Our target is the lasso peptide biosynthesis PqqD family chaperone from Paenibacillus: MIAALTLDSCVRQGEEHLASDIEGEKVLLHTGTYAYYNLGDIGGDIWSRLEGAATVRQVVDALMIDYAVERPECERRVLDFLEQLREQGLIRVEA

We start from this antibody Fv: VH: EVQLVQSGPELKKPGASVKVSCKASGYTDTNYAMNWVRQAPGQGLEWMGWISTGTGNPTYADDFKGRFVFSLDTSVSTAYLQISSLKAEDTAVYYCERDYYNDNWGQGTLVTVSS VL: DIQVTQSPSSLSASVGDRVTITCITSTDRLFRMNWYQQKPGKVPKLLISGASTLEPGVPSRFSGSGSGTDFTLTISSLQPEDVATYYCLQEGIISDTFGQGTKVEIK

Structure prediction before any mutation:
């Protein structure tokens, strides 16, 4: 059983990817599965912040600076997005 | 149990302005965004954007940058949509909506723009 | 930024038929897809959240699924009270996008 991410979870990009910027949107290739993912521009912004490890809370805080969004909603949407990236093997949780 | 009650229907001439209100009643939390959704007669739903109830900062969908302004009066738990320089194609029902943990829609406000 | 294409725009089916409505998005299933029902003269009602989670009080004949960029709403056995327009909504990080809607009628 893998525990759900929380705001205190620390995550970073996995090693098995290639990234491209296409007209301001981030597109990833998972090099192990050969699946493609279009993260869009905001998902791409989040992705770039994970080049180093970051907590989910740090990602949320950064987005709250740049965008007009309520914190509980931002937390929910960021957690959902990061959970999906983890499920697809694109990020990992740091111990 | 939050209820969203919108202002009544409006009949306007082209070039006028309108301000639709959306009052939250019951126990309210200023941490949720208030969304605005347009539905022209016989047409589908269009997300117009939202306003942060915590900061008062709006975000507009591309098609709604310009004549559409979201605002808040937190002292009376009310969000506003103002449309300036009204055009006939602005005729629609305008909904407010909060979807954090709940599916919560106002009843809609019909704005009719006609000469 | 997120683009959603919903199909079909309308359909007509008999009571008891299986009905499938599709939304295709420009982003992967990494983002939540919600489904709404709007009956004539009524406000929209949330049916499915997060692609597949059935909201309380929604009949079990409704189901949702997602695969890659394809999301579906299925009505396993159409009932007369299911006459409505159905919309998908793709949640982005800071924005939402509705599909164009699917009008469902009984023939």
């Amino acid at each position: 059983m893998i525990a759900a991410l929380t705001l205190d979870s620390c995550v970073r990009q996995g090693e098995e990817h290639l990234a491209s910027d296409i007209e301001g949107e981030k597109v990833l290739l998972h090099t192990g599965t050969y699946a493609y993912y279009n993260l869009g521009d905001i998902g791409g912004d989040i992705w770039s912040r994970l080049e180093g490890a970051a907590t989910v809370r740090q990602v949320v805080d950064a987005l709250m600076i740049d965008y007009a969004v309520e914190r509980p909603e931002c937390e929910r949407r960021v957690l959902d997005f990061l959970e999906q990236l983890r499920e697809q093997g694109l990020i990992r949780v740091e111990a | 149990e939050v209820q969203l009650v919108q202002s009544g229907p409006e009949l306007k001439k082209p070039g006028a302005s309108v301000k639709v209100s959306c009052k939250a009643s019951g126990y309210t939390d200023t941490n949720y965004a208030m969304n605005w959704v347009r539905q022209a007669p016989g047409q589908g739903l269009e997300w117009m954007g939202w306003i942060s109830t915590g900061t008062g900062n709006p975000t507009y969908a591309d098609d709604f940058k310009g004549r559409f302004v979201f605002s808040l009066d937190t002292s009376v738990s009310t969000a506003y949509l103002q449309i300036s320089s009204l055009k006939a194609e602005d005729t629609a029902v305008y909904y407010c909506e909060r979807d954090y943990y709940n599916d919560n829609w106002g009843q809609g406000t019909l704005v009719t723009v006609s000469s | 930024d997120i683009q959603v294409t919903q199909s079909p725009s309308s359909l007509s089916a008999s009571v008891g038929d299986r009905v499938t409505i599709t939304c295709i998005t420009s982003t992967d299933r990494l983002f939540r897809m919600n489904w709404y029902q709007q009956k004539p003269g009524k406000v929209p009602k949330l049916l499915i959240s997060g692609a597949s989670t059935l909201e309380p009080g929604v009949p079990s004949r409704f189901s949702g699924s997602g695969s890659g960029t394809d999301f579906t709403l299925t009505i396993s056995s159409l009932q007369p009270e299911d006459v409505a327009t159905y919309y998908c909504l793709q949640e982005g990080i800071i924005s939402d996008t509705f599909g164009q809607g699917t009008k469902v009628e009984i023939k």

Every structure and every shift in binding here is computed, and none has been checked by experiment.

If we introduce H:S52I, the predicted verdict for binding is impairment. H: and L: mark the antibody's heavy and light chains, each numbered sequentially, and target residues have no prefix. H:S52 sits in CDR-H2, just grazing A68, V69 and E70 in a loop of the target. With isoleucine there, the model cannot place the antibody with confidence. A bulky, branched side chain may simply lack room so close to that loop. The starting design remains the parent sequence, the one we build on and compare against.

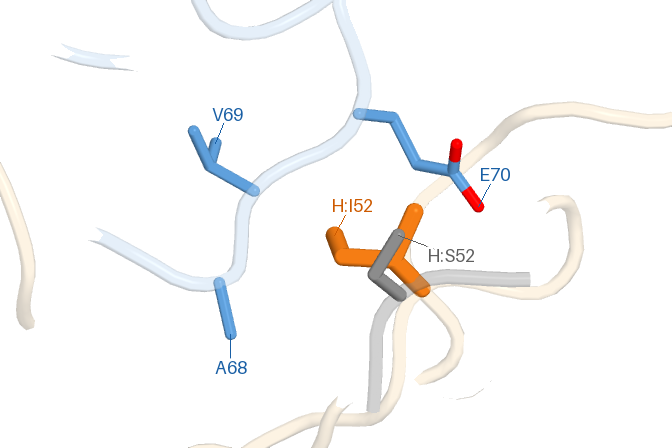
H:S52I is overlaid on the parent's pose beside target A68, V69 and E70, with the old side chain in gray, the new one in orange and target residues in blue. In every panel, a dashed line is a polar contact in that particular model; only those that persist from model to model count as bonds in the text.

With L:L30V on the binder, predicted affinity falls far below that of the parent sequence. This CDR-L1 leucine nestles against Y37, on a target strand, and F81, Q84 and L85, on a helix. The valine design has no reliable binding geometry. Valine is hydrophobic too, but it is shorter and branches next to the backbone, so it probably cannot reach across this largely nonpolar patch. We keep the leucine.

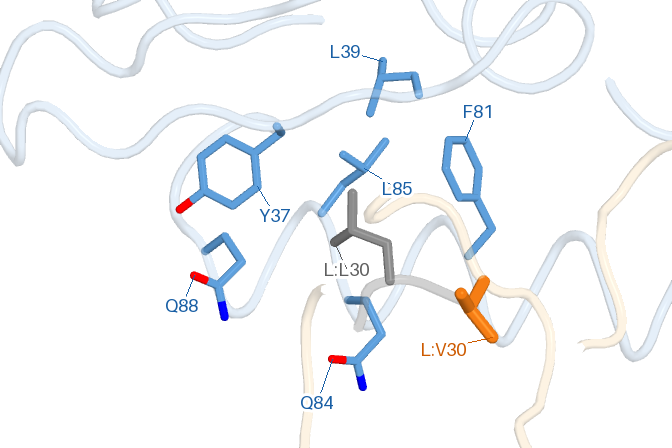
L:L30V is overlaid on the parent's pose among target Y37, L39, F81, Q84, L85 and Q88.

The change is now L:L30P+L:E91S, and the modelled hold on the target is much looser. Proline replaces the leucine we just met and constrains the loop's backbone. In CDR-L3, L:E91 forms a salt bridge with target R76 and rests against R77, though it also lies near the like-charged E73. Serine would relieve that repulsion but give up the bridge. No dependable complex emerges, so we can neither inspect the new contacts nor divide the blame, and neither substitution is kept.

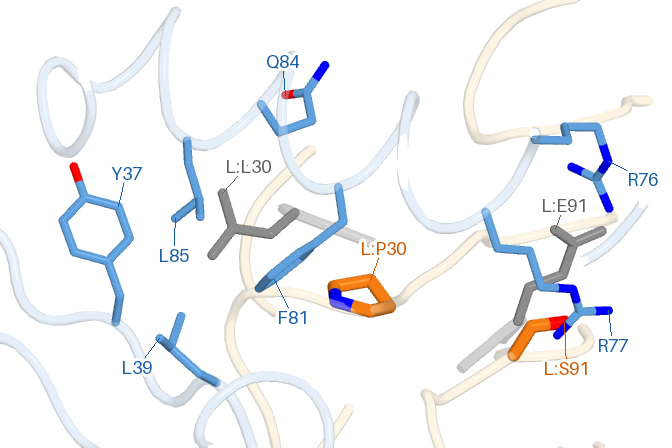
L:L30P+L:E91S is superimposed on the parent's pose, with target residues including Y37, R76, R77 and F81.

H:T53D, placed in the parent sequence, leaves predicted binding about where it was. In CDR-H2, H:T53 hydrogen-bonds to target E70 through both its backbone and its side chain. Aspartate preserves only the backbone bond. That suggests the threonine hydroxyl is dispensable, and that even a negative charge is tolerated here. With nothing gained, threonine stays.

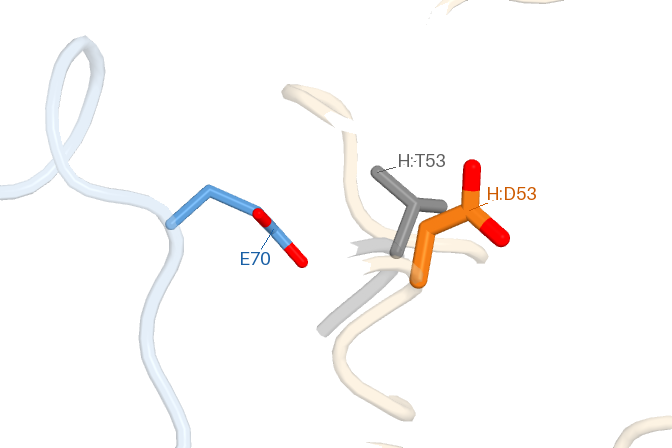
H:T53D is shown beside target E70.

The expected effect of L:D96S on affinity is strongly detrimental. L:D96, in CDR-L3, makes a salt bridge with R77 on the target helix. Serine is small and polar but has no charge to offer the arginine, and the model no longer settles on a bound arrangement. Because this substitution comes alone, it is reasonable to infer that the charge pair matters. We retain the aspartate.

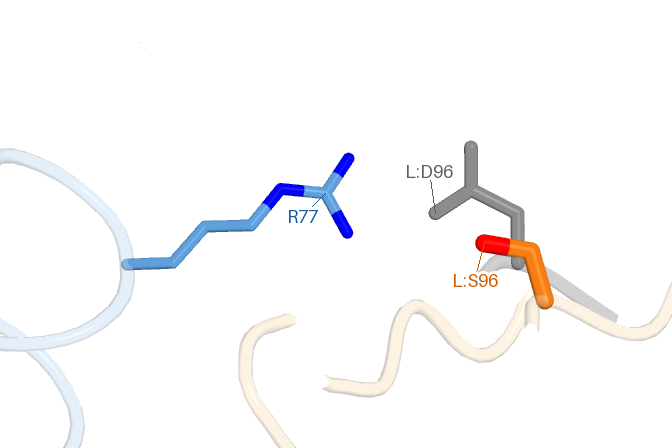
L:D96S is laid onto the parent's pose next to target R77.

According to the model, H:T59S+L:L30V+L:I94R probably impairs recognition of the target severely. In the parent sequence, H:T59 of CDR-H2 hydrogen-bonds to the backbone of target A68, while L:I94 of CDR-L3 lies against I42 and Y67. Serine could in principle keep the hydrogen bond, whereas arginine brings charge to a nonpolar contact. The new placement is too uncertain to check either idea. L:L30V is already very damaging alone, so this rejected design says little about its companions.

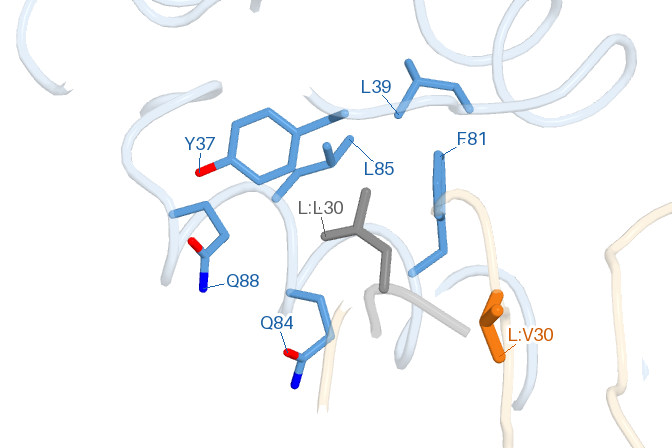
L:L30V from this design is overlaid on the parent's pose, with target residues including Y37, F81, Q84 and L85.

If L:L30R is introduced, the computed verdict is a large impairment of binding. Arginine has the length that valine lacks, but it carries a charged group toward the surface that leucine covers on target Y37, F81 and L85. We get no trustworthy picture of its contacts. A plausible reading is that this patch needs both the shape and the nonpolar character of leucine, which stays in place.

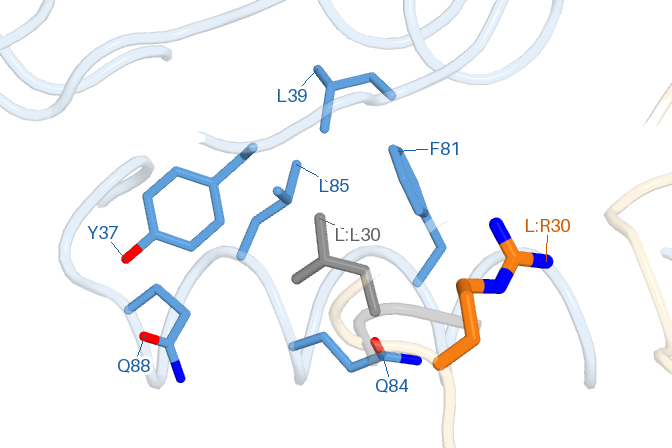
L:L30R is shown with target Y37, L39, F81, Q84, L85 and Q88.

For the variant H:T30R+L:L30T+L:E91M, predicted affinity is greatly decreased relative to the parent sequence. H:T30, in CDR-H1, only brushes target E70. The light-chain substitutions disturb more substantial contacts: threonine puts a short, polar side chain in the leucine's place, and methionine cannot form the salt bridge with R76. Those losses are plausible causes, but the docking is unresolved and nothing separates the three substitutions. We discard them all.

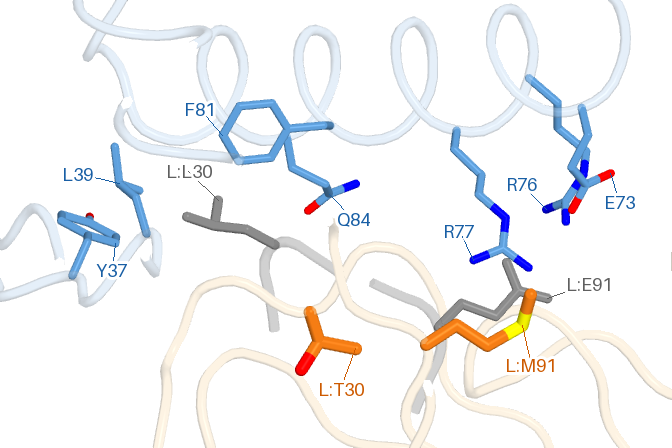
L:L30T+L:E91M is superimposed on the parent's pose, with target residues including Y37, E73, R76, R77 and F81.

We change to H:N31I+H:Y32F+H:T59S, and the predicted grip on the target is far looser. In CDR-H1, H:N31 skims target E70 and P72, and H:Y32 hydrogen-bonds to E70 through its backbone. Phenylalanine retains that backbone, just as serine at H:59 retains a hydroxyl for A68. Yet the model finds no convincing complex. The contacts don't explain a loss this large, and the parent sequence stands.

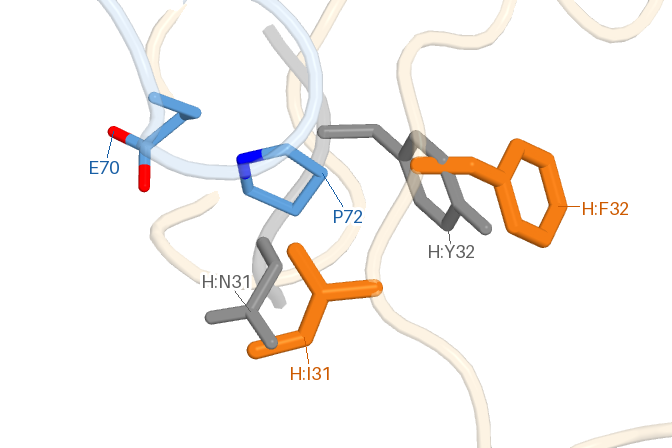
H:N31I+H:Y32F is shown near target E70 and P72.

Placed in the parent sequence, H:Y32S+H:T59I+L:G92Q shifts predicted binding very unfavorably. Serine removes the ring at H:32, and isoleucine removes the hydroxyl that bonds to target A68. In CDR-L3, L:G92 hydrogen-bonds to R77 through its backbone, and replacing a glycine could crowd that contact or reshape the loop. Any of these might contribute, and with the bound structure in doubt we cannot choose among them. None is carried forward.

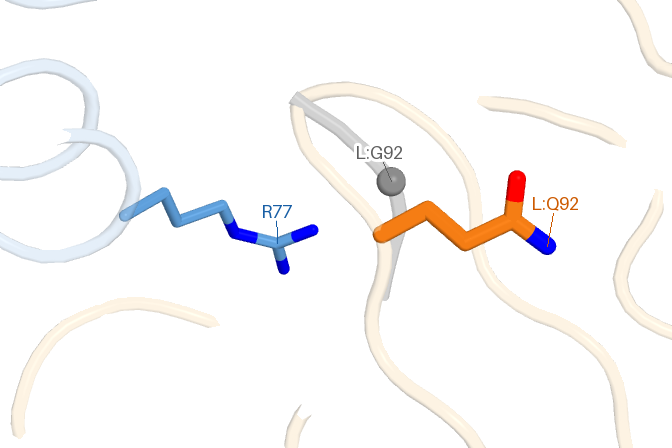
L:G92Q is shown beside target R77.

The computed effect of L:L30I+L:D96E on affinity is highly detrimental. Both substitutions look conservative. Isoleucine, however, moves the branch point of the side chain facing target Y37 and F81, and glutamate lengthens the one paired with R77. The antibody's position becomes uncertain again. Exact geometry seems to matter at one or both sites, even with hydrophobicity and charge preserved, and we stay with the parent sequence.

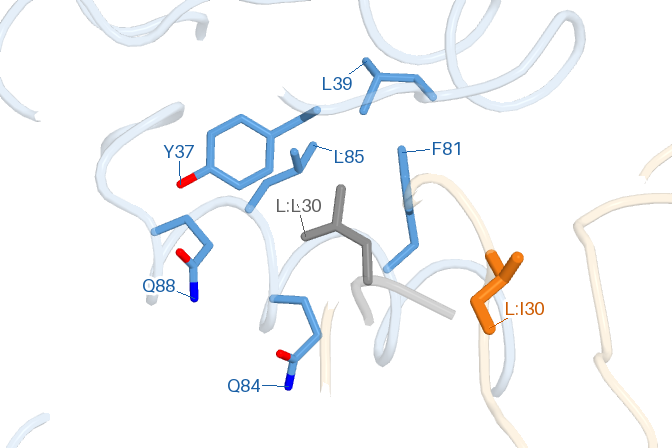
L:L30I is laid onto the parent's pose among target Y37, L39, F81, Q84, L85 and Q88.

Per the model, L:I93L probably enhances recognition of the target. This CDR-L3 isoleucine sits against I42, I46 and F81, a hydrophobic cluster on the target's helices. Leucine keeps those partners and also reaches V78. Branching farther from the backbone apparently lets it fill the space better. Elsewhere, one like-charge pairing is traded for another: L:R32 is no longer close to target R76, while L:E91 is now near D80. This design becomes the parent sequence.

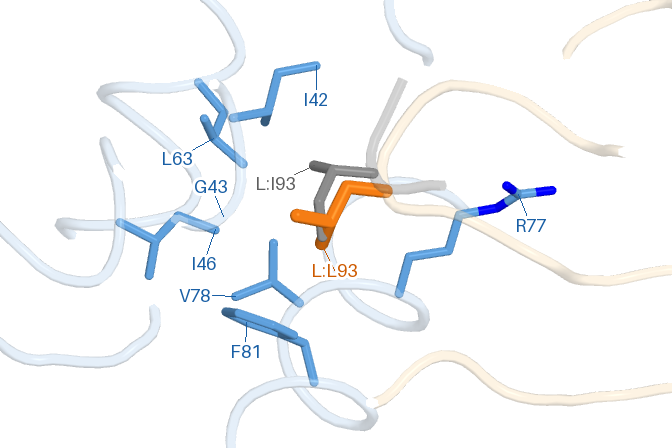
L:I93L is shown with target residues including I42, I46, V78 and F81.

If we introduce L:I94Y, the predicted verdict is severely impaired binding. In the current parent sequence, L:I94 makes nonpolar contact with target I42, Y67 and V69. Tyrosine brings a rigid ring tipped with a hydroxyl, and the model offers no secure placement for this design. One possibility is that the polar tip finds neither room nor a hydrogen-bond partner there. The substitution is dropped.

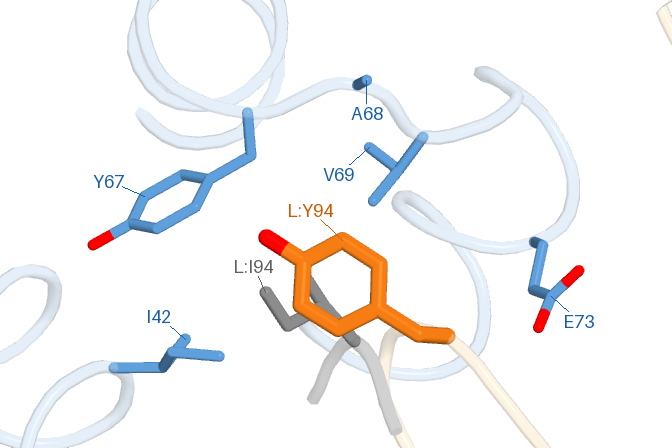
L:I94Y is shown with target I42, Y67, A68, V69 and E73.

With H:G54S+H:N57E on the binder, modelled affinity rises relative to the parent sequence. Both positions lie in CDR-H2. H:G54 hydrogen-bonds to target E70 through its backbone, and serine keeps that bond while adding one from its hydroxyl, a good donor for a carboxylate. H:57 only grazes A68, whether it is asparagine or glutamate. The contacts make the new hydrogen bond a candidate explanation, but neither substitution is tested alone. We carry both forward.

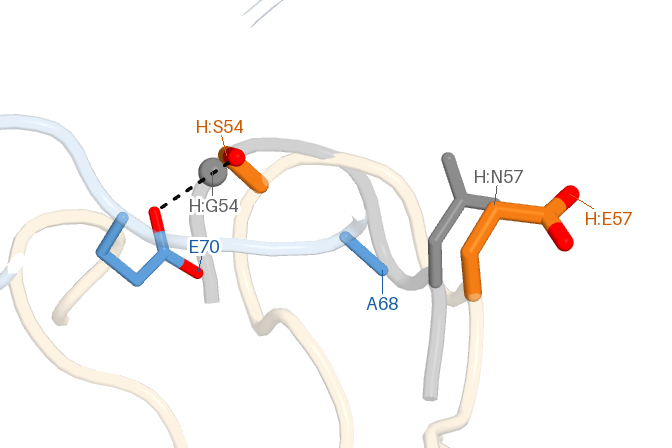
H:G54S+H:N57E is shown beside target A68 and E70.

The change here is H:S52A, and the predicted hold on the target is tighter. In the present parent sequence, H:S52 hydrogen-bonds to target E70. Alanine gives up that bond and simply rests against E70, while elsewhere L:R32 comes near the like-charged R76 again. These contacts alone don't account for the gain. Perhaps E70 is already well served by H:T53 and H:S54, so another hydroxyl is not worth the cost of stripping away its water. Recalling the loss with isoleucine, we can infer that this position prefers something small. Alanine joins the parent sequence.

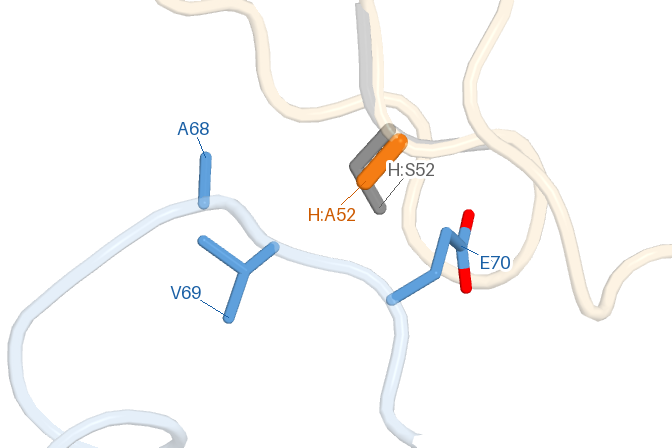
H:S52A is shown with target A68, V69 and E70.

H:A33N+L:F31A+L:I94F, placed in the parent sequence, shifts computed binding favorably. In CDR-H1, H:A33 scarcely reaches target E70 and E73, whereas asparagine lies against E70 and hydrogen-bonds to its backbone. In CDR-L1, L:F31A gives up contact with F81 and leaves only a glancing touch on Q84. In CDR-L3, L:F94 keeps the isoleucine's contacts with I42, Y67 and V69 and extends to C74 and R77.

The surroundings adjust too. H:W50 and H:A52 gain contact with target V69, and L:L30 with L39. H:T53 loses its side-chain bond to E70, L:L93 loses contact with V78, and L:R32 is again clear of R76. The contrast with tyrosine at L:94 fits the idea that the hydroxyl was the problem, but the surrounding sequence differs as well, so the credit belongs to the three substitutions together. We keep them all.

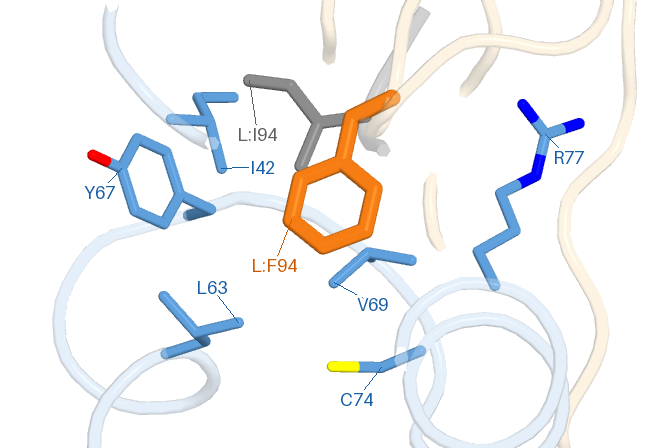
L:I94F is shown among target I42, L63, Y67, V69, C74 and R77.

That gives us the best design overall, H:A33N+H:S52A+H:G54S+H:N57E+L:F31A+L:I93L+L:I94F. Its interface is modelled with confidence, and it is predicted to bind far better than the starting antibody.

Here is its sequence: VH: EVQLVQSGPELKKPGASVKVSCKASGYTDTNYNMNWVRQAPGQGLEWMGWIATSTGEPTYADDFKGRFVFSLDTSVSTAYLQISSLKAEDTAVYYCERDYYNDNWGQGTLVTVSS VL: DIQVTQSPSSLSASVGDRVTITCITSTDRLARMNWYQQKPGKVPKLLISGASTLEPGVPSRFSGSGSGTDFTLTISSLQPEDVATYYCLQEGLFSDTFGQGTKVEIK

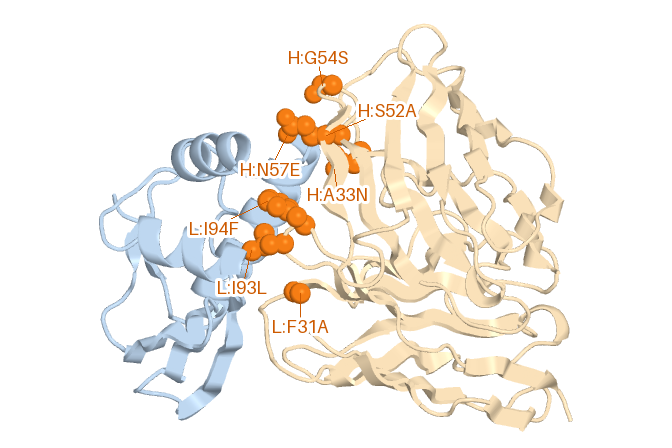
The whole final complex is shown with the target in pale blue, the binder in pale orange and the side chains that differ from the start as orange spheres.

So what does this target want from a binder? The predictions favor closely fitted hydrophobic side chains on the light chain: leucine at L:30 against target Y37, L39, F81 and L85, leucine at L:93 against I42, I46 and F81, and a nonpolar residue at L:94, where phenylalanine does well in combination. Beside these, they favor keeping complementary charges, most clearly L:D96 opposite R77. The salt bridges from L:E91 to R76 and from L:R32 to D80 persist too, as does the backbone bond from L:G92 to R77, though none is tested in isolation.

On the heavy chain, the favored arrangement grips the target loop from A68 to E70. H:W50 and H:T59 bond to the backbone of A68, a small alanine fits at H:52, and H:N33, H:S54 and the backbone of H:T53 supply hydrogen bonds to E70.

The predictions argue against bulk at H:52, tyrosine at L:94, losing the charge at L:96, and shortening or charging the side chain at L:30. They also counsel caution with swaps that look conservative, because on this target the length and branching of a side chain appear to matter alongside its chemical class.